# Mutating a minibinder against a blue copper protein

The target is a blue (type 1) copper domain-containing protein from Pseudomonadota. The site consists largely of loops, bordered by helices and strands, and a 70-residue minibinder faces it with two helices.

Target sequence: MRFNRSIALALALAASSPLAIAAEGHGHAHHGGSTIGQPGTAAEASRTVEVTLNDMYFEPESIAVKAGETVRFVVKNEGALLHEFNIGTAAMHEKHQSRMQLMMDHGMLTPTGINHEMANMDHSSMPGMEGLGHQEPNSVLVAPGETSEMVWTFSGDAQLEFACNVPGHYAAGMAGEIRLD

Starting binder: MSPEQKERMKKILEELAEVVREVNAAFAAIKANGDPLELRIAVANYYRDQIIKLFKQGKEVREEAKRDAQ

The two are predicted to dock like this:
């Protein structure tokens, strides 16, 4: 298939090309959620899971969840490199790696941190830059020594993993299992 | 982890610390010299490759230690 090289044409073919969406109906969209779940609030959370980002791996490397469960993740980067905690399917992680490389190419990220001056610039007027670098509720980007929080409600409909999609990190094995109990 | 595996991991972490220092110095220099896009891309990709190599070495040590513990 050539839809990954013909992104502009993919808008015209989205209804016919995304097989996962076609398998779920007519480009199905959930009101307030998706097949990976939706953001939640701390008040809804059944528990808190502490996640440590190390320079070579996550701790823990596997997290068990239940369908419909809301989990509060407290994510601390104890390494010297920039890391991410991102919840998604393997396909979503692959796509996000390209987005992260674009951020790095435009000076928003380095291998060791976030360039807040570049990240605070308005990129919305540039083609392909809309929404880049923020507002993804299924992930947090955590600089060395920092702690971040993410609250997620799991739908139970997709096969998920958590991963760091900073360029090169996922391919080197920085991913963990989400088990649906 | 065996004493040999601990020493291998220590060397990997020392190399990573050197790479981190180099990354920070390189991007500071790029920023100070007009922040040219082509140079940013080349340097970012170079250090990404160096970091991936170290990650793979560290993963091999950890996987070896898991097999030895079973």
């Amino acid at each position: 298939m050539r839809f990954n090289r013909s992104i502009a044409l993919a808008l015209a073919l989205a209804a016919s090309s995304p097989l996962a969406i076609a398998a779920e109906g007519h480009g199905h969209a959930h009101h307030g959620g998706s097949t990976i779940g939706q953001p939640g609030t701390a008040a809804e959370a059944s528990r808190t899971v502490e996640v440590t980002l190390n320079d070579m791996y996550f701790e823990p490397e596997s997290i068990a969840v239940k369908a419909g469960e809301t989990v509060r993740f407290v994510v601390k980067n104890e390494g010297a490199l920039l890391h991410e905690f991102n919840i998604g399917t393997a396909a979503m992680h692959e796509k996000h790696q390209s987005r992260m490389q674009l951020m790095m190419d435009h000076g928003m990220l380095t291998p060791t941190g976030i360039n807040h001056e570049m990240a605070n610039m308005d990129h919305s007027s540039m083609p392909g830059m809309e929404g880049l670098g923020h507002q993804e509720p299924n992930s947090v980007l955590v600089a060395p020594g920092e702690t971040s929080e993410m609250v997620w409600t799991f739908s139970g409909d997709a096969q998920l993993e958590f991963a760091c999609n900073v360029p090169g990190h996922y391919a080197a094995g920085m991913a963990g299992e989400i088990r649906l109990d | 982890m065996s004493p040999e595996q601990k020493e291998r991991m220590k060397k990997i972490l020392e190399e990573l610390a050197e790479v981190v220092r180099e990354v920070n110095a390189a991007f500071a220099a790029i920023k100070a010299n007009g922040d040219p896009l082509e140079l940013r891309i080349a340097v970012a990709n170079y250090y990404r490759d160096q970091i991936i190599k170290l990650f793979k070495q560290g993963k091999e040590v950890r996987e070896e230690a898991k097999r030895d513990a079973q």

Every structure and outcome here is computed, and none is measured. Each design is compared with the template, the best binder so far. Mutations are always in the binder.

## Design 1: isoleucine 52 to histidine

What does an imidazole ring do in helix 2?

Prediction: The mutation is damaging. Ile52 rests against the target's Gly168, whereas the histidine variant has no reliable placement. Glycine leaves backbone exposed, which may suit an aliphatic neighbor better than a polar ring.

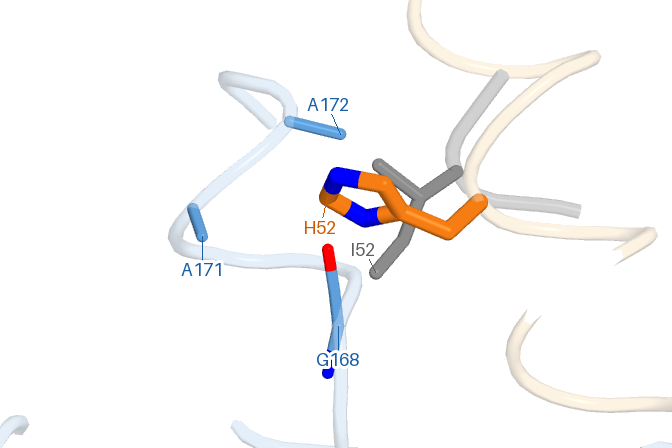
Isoleucine 52 to histidine near target Gly168, Ala171 and Ala172, with the old side chain gray, the new orange and the target blue. The close-ups each come from a single predicted structure, whose polar contacts are dashed; the text follows the consensus of the predictions, so the two can differ.

## Design 2: valine 23 to lysine, asparagine 24 to histidine, glycine 58 to lysine

How do larger side chains fare on both helices?

Prediction: The modelled interface deteriorates sharply. In the template, Val23 lies against target Pro111 and Thr112, Asn24 hydrogen-bonds to Thr112, and Gly58 only grazes Met56. The variant cannot be placed confidently. Crowding is plausible, but no single mutation can be blamed.

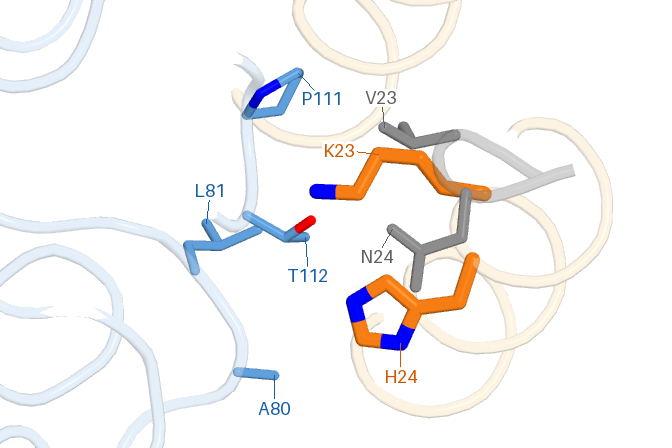
Valine 23 to lysine and asparagine 24 to histidine, near target Pro111 and Thr112.

## Design 3: asparagine 24 to leucine, arginine 40 to glutamate, arginine 62 to glutamine

What follows from exchanging these polar residues?

Prediction: Binding is greatly impaired, and no dependable complex emerges. Leucine cannot make Asn24's hydrogen bond. Arg40 bonds to the backbone of target Asp105, a residue glutamate might repel. Arg62 touches target Met56 and Tyr57 and forms a salt bridge with Glu61, which neutral glutamine cannot reproduce.

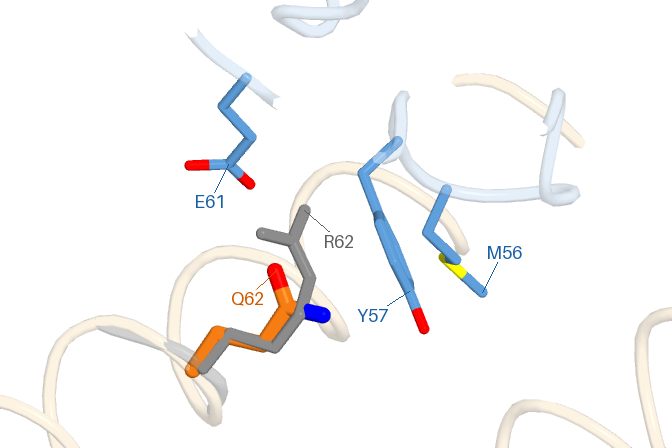
Arginine 62 to glutamine, overlaid on the template's pose, beside target Met56, Tyr57 and Glu61.

## Design 4: arginine 40 to tyrosine

How does an aromatic ring compare with a charge in helix 2?

Prediction: The mutation is tolerated, with little change overall. The binder shifts, and Tyr40 trades the bond to target Asp105 for packing against Gly107 and Thr110 and a hydrogen bond to Asn115. The exchange seems even, and the template keeps arginine.

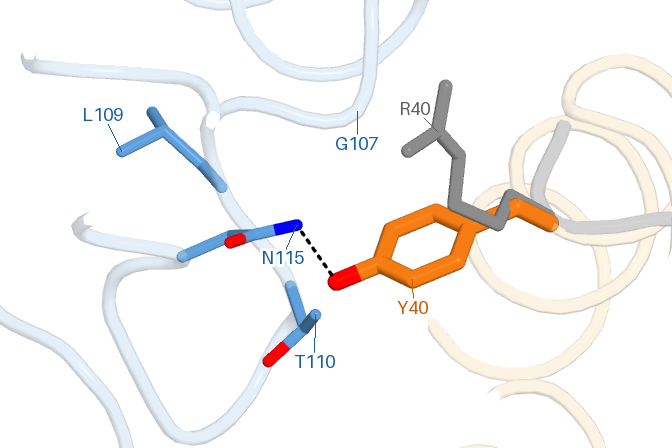
Arginine 40 to tyrosine, with the old binder overlaid on the new pose, near target Gly107, Thr110 and Asn115.

## Design 5: asparagine 24 to serine, isoleucine 52 to serine, phenylalanine 55 to asparagine

What happens with small polar residues at these positions?

Prediction: The set is severely damaging and leaves the pose uncertain. Phe55 ordinarily nestles among target Asp55, Met56, Leu81, His169 and Ala172. Removing its ring and Ile52's bulk probably strips away nonpolar packing, while Ser24 may be too short to reach Thr112.

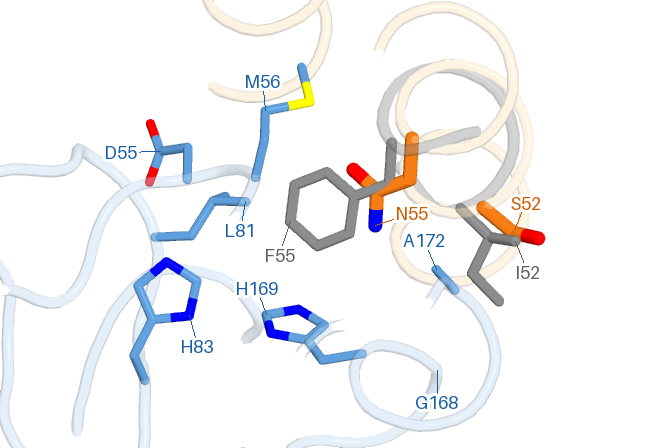
Phenylalanine 55 to asparagine and isoleucine 52 to serine, overlaid on the template's pose, near target Met56, Leu81, Gly168 and His169.

## Design 6: valine 20 to glutamine, valine 23 to asparagine, asparagine 24 to tyrosine

How does helix 1 respond to amides and a ring?

Prediction: The modelled interface becomes much worse, with no convincing arrangement. The template's valines together cover target Ala80, Pro111 and Thr112. Amides are costly to bury without partners, and bulky Tyr24 may disrupt the bond to Thr112, though these effects cannot be separated.

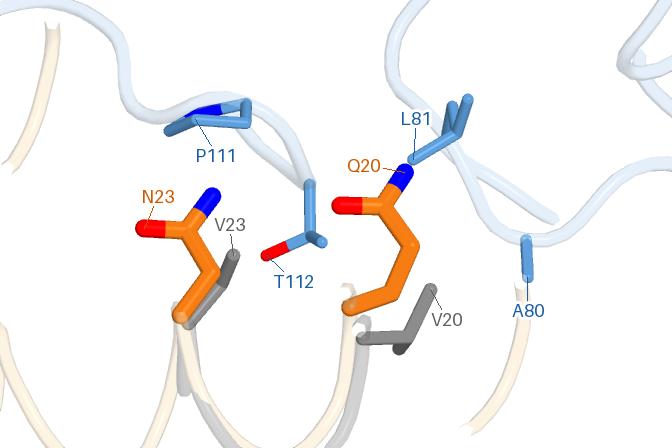
Valine 20 to glutamine and valine 23 to asparagine, overlaid on the template's pose, near target Ala80, Pro111 and Thr112.

## Design 7: leucine 16 to phenylalanine, isoleucine 41 to threonine, arginine 62 to tyrosine

What do two rings and a hydroxyl bring?

Prediction: The combination is tolerated, and the template stands. In a shifted pose, Phe16 keeps leucine's contact with target Leu81 and exchanges Asp55 for Met56, while Thr41 still meets Asp105. Tyr62 makes no lasting contact, suggesting that Arg62's salt bridge is dispensable here or offset by new packing.

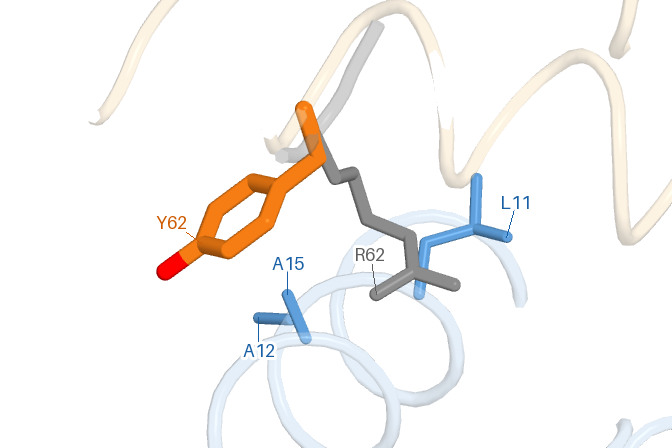
Arginine 62 to tyrosine, with the old binder overlaid on the new pose and target Leu11, Ala12 and Ala15 drawn.

## Design 8: arginine 40 to asparagine

What does a short amide do at this position in helix 2?

Prediction: The mutation is advantageous, and this design becomes the template. The binder repositions, and Asn40 hydrogen-bonds to the backbone of target Met104 as well as Asp105. A compact donor may meet that backbone more readily than long, flexible arginine.

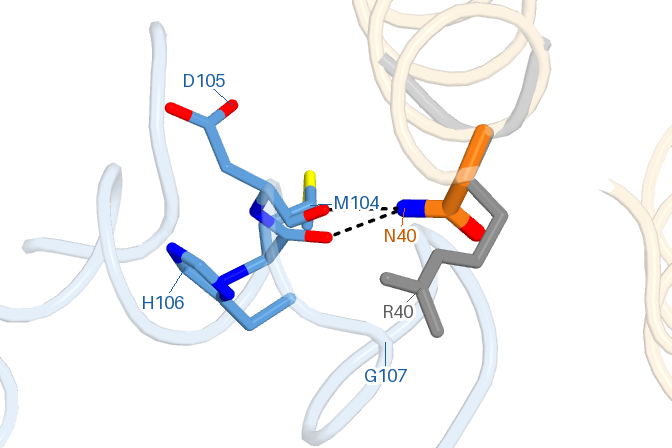
Arginine 40 to asparagine, with the old binder overlaid on the new pose, beside target Met104 and Asp105.

## Design 9: leucine 16 to lysine, valine 23 to threonine, lysine 31 to threonine

How does this reworking of helix 1 fare?

Prediction: The modelled interface improves, and all three mutations carry forward. Lys16 gives up target Asp55 and Leu81, and Thr31 drops a marginal contact with Glu117. Thr23, shaped like valine, keeps Pro111 but leaves Thr112. As the pose moves, binder Val20, Asn24 and Phe27 gain contacts with Leu81, Pro111 and Met104, respectively. Other contacts lapse, so the gain has no clear explanation.

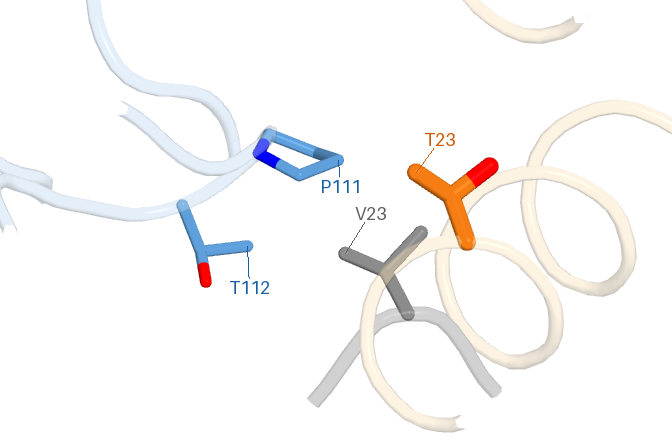
Valine 23 to threonine beside target Pro111 and Thr112.

## Design 10: lysine 16 to leucine, isoleucine 41 to valine, isoleucine 51 to threonine

What comes of restoring leucine while trimming helix 2?

Prediction: Binding improves, giving a new template. Leu16 regains target Leu81, and Val41 retains Asp105. Where Ile51 touches Met56, Thr51 instead hydrogen-bonds to the backbone of Pro167 and rests against His169. Binder Met9, Ile12 and Leu13 now gather around Met56. These gains apparently outweigh the lost bonds from binder Asn40 to Met104 and Arg48 to Gln101.

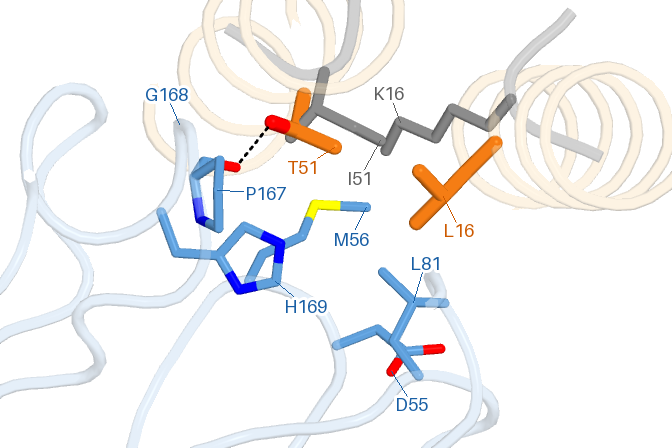
Isoleucine 51 to threonine and lysine 16 to leucine, near target Met56, Leu81, Pro167 and His169.

## Design 11: arginine 48 to glutamate, arginine 62 to asparagine, lysine 66 to glutamine

How does a more negative helix 2 behave?

Prediction: The change is highly damaging, and the binder finds no trustworthy position. In the template, Arg48 lies along target Pro167 and Gly168, Arg62 meets Tyr57, and Lys66 pairs with Glu61. Shorter side chains and altered charge could both contribute.

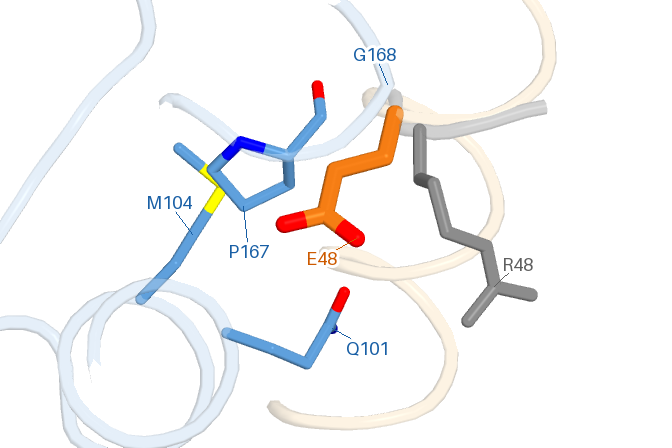
Arginine 48 to glutamate, overlaid on the template's pose, near target Gln101, Pro167 and Gly168.

## Design 12: methionine 9 to arginine, phenylalanine 27 to leucine, leucine 37 to methionine

What results from one new charge and two nonpolar swaps?

Prediction: Binding is strongly impaired. Arg9 loses methionine's contact with target Met56. Leu27 touches Thr110 instead of spanning Met104 and Pro111 as the ring does, while Met37 keeps His106. Lost nonpolar packing is the likely cause, even though binder Arg48 recovers its bond to Gln101.

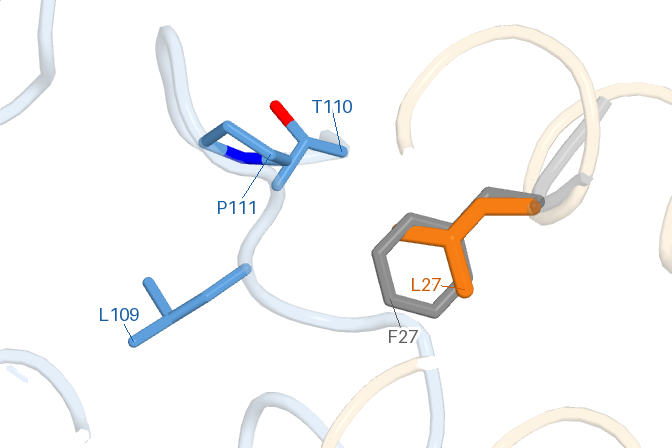
Phenylalanine 27 to leucine, with the old binder overlaid on the new pose, near target Thr110 and Pro111.

## Design 13: phenylalanine 55 to tyrosine, lysine 56 to serine, arginine 62 to lysine

What is the effect of these changes late in helix 2?

Prediction: The modelled interface deteriorates greatly, and the pose is unresolved. The template's Phe55 is enclosed by target Met56, Leu81, His83, His169 and Ala172, perhaps leaving no room for a hydroxyl. However, Lys56's contact with Ala172 and Arg62's with Tyr57 are also at stake.

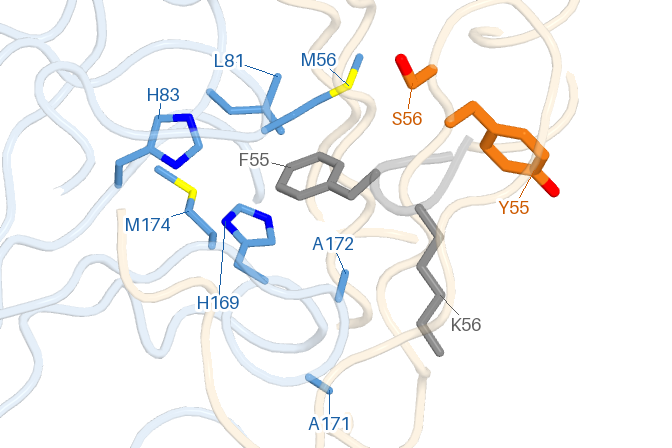
Phenylalanine 55 to tyrosine and lysine 56 to serine, overlaid on the template's pose, near target Leu81, His83, His169 and Ala172.

## Design 14: threonine 51 to isoleucine

What happens when the original residue returns to helix 2?

Prediction: The reversal is very damaging. Ile51 packs against target Leu81 and Pro111 but cannot hydrogen-bond to Pro167. The binder shifts, and its Met9 loses Met56. This lone mutation suggests that threonine's small size and hydroxyl help set the template's pose, and that it contributes to the gain in design 10.

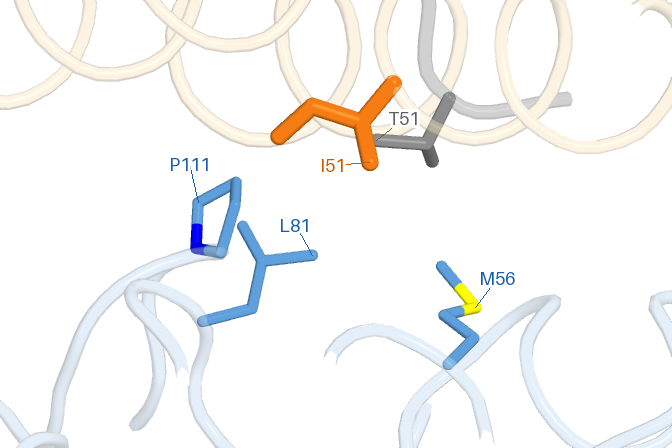
Threonine 51 to isoleucine, with the old binder overlaid on the new pose, near target Met56, Leu81 and Pro111.

## Design 15: alanine 44 to valine, phenylalanine 55 to isoleucine, lysine 56 to arginine

How do branched side chains and an arginine fit in helix 2?

Prediction: Binding suffers badly. Val44 keeps target Met104 but loses Asp105. Ile55 retains only His169 and Ala172 from the ring's pocket. Arg56 adds a bond to the backbone of Ala171, but binder Asn24 and Thr51 lose their hydrogen bonds. An underfilled pocket and crowding at position 44 are both plausible causes.

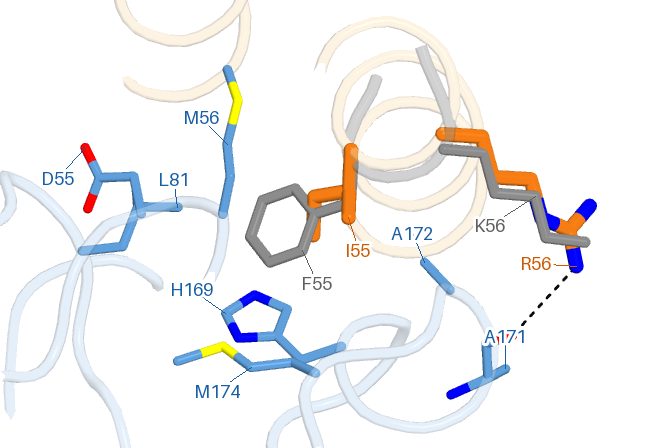
Phenylalanine 55 to isoleucine and lysine 56 to arginine, near target Met56, Leu81, His169, Ala171 and Ala172.

## What the target wants from a binder

Design 10 is the best overall, with a confidently modelled interface and far better predicted binding than the start. It carries Thr23, Thr31, Asn40, Val41 and Thr51.

Final binder: MSPEQKERMKKILEELAEVVRETNAAFAAITANGDPLELNVAVANYYRDQTIKLFKQGKEVREEAKRDAQ

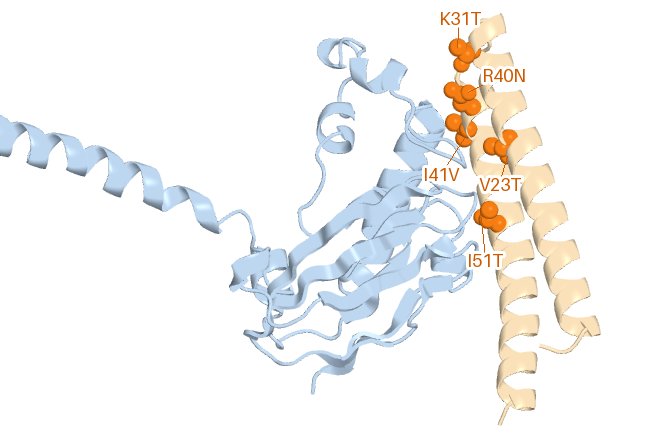
The final complex, with the target pale blue, the binder pale orange and side chains that differ from the start as orange spheres.

Single mutations give the clearest advice. The predictions favor threonine at binder position 51, bonded to the backbone of target Pro167, and isoleucine over histidine at 52, against Gly168. They also favor asparagine over arginine at 40, although it has no steady contact in the final model.

Grouped mutations point, less certainly, to Phe55 in the pocket around target Leu81 and His169, Phe27 across Met104 and Pro111, and Asn24 bonded to Thr112. The predictions also favor nonpolar helix 1 residues against target Met56 and Leu81, and compact side chains at binder positions 20, 23 and 44. They argue against replacing either phenylalanine, crowding the target's Pro111 loop, or removing the positive charges of binder Arg48, Arg62 and Lys66 together.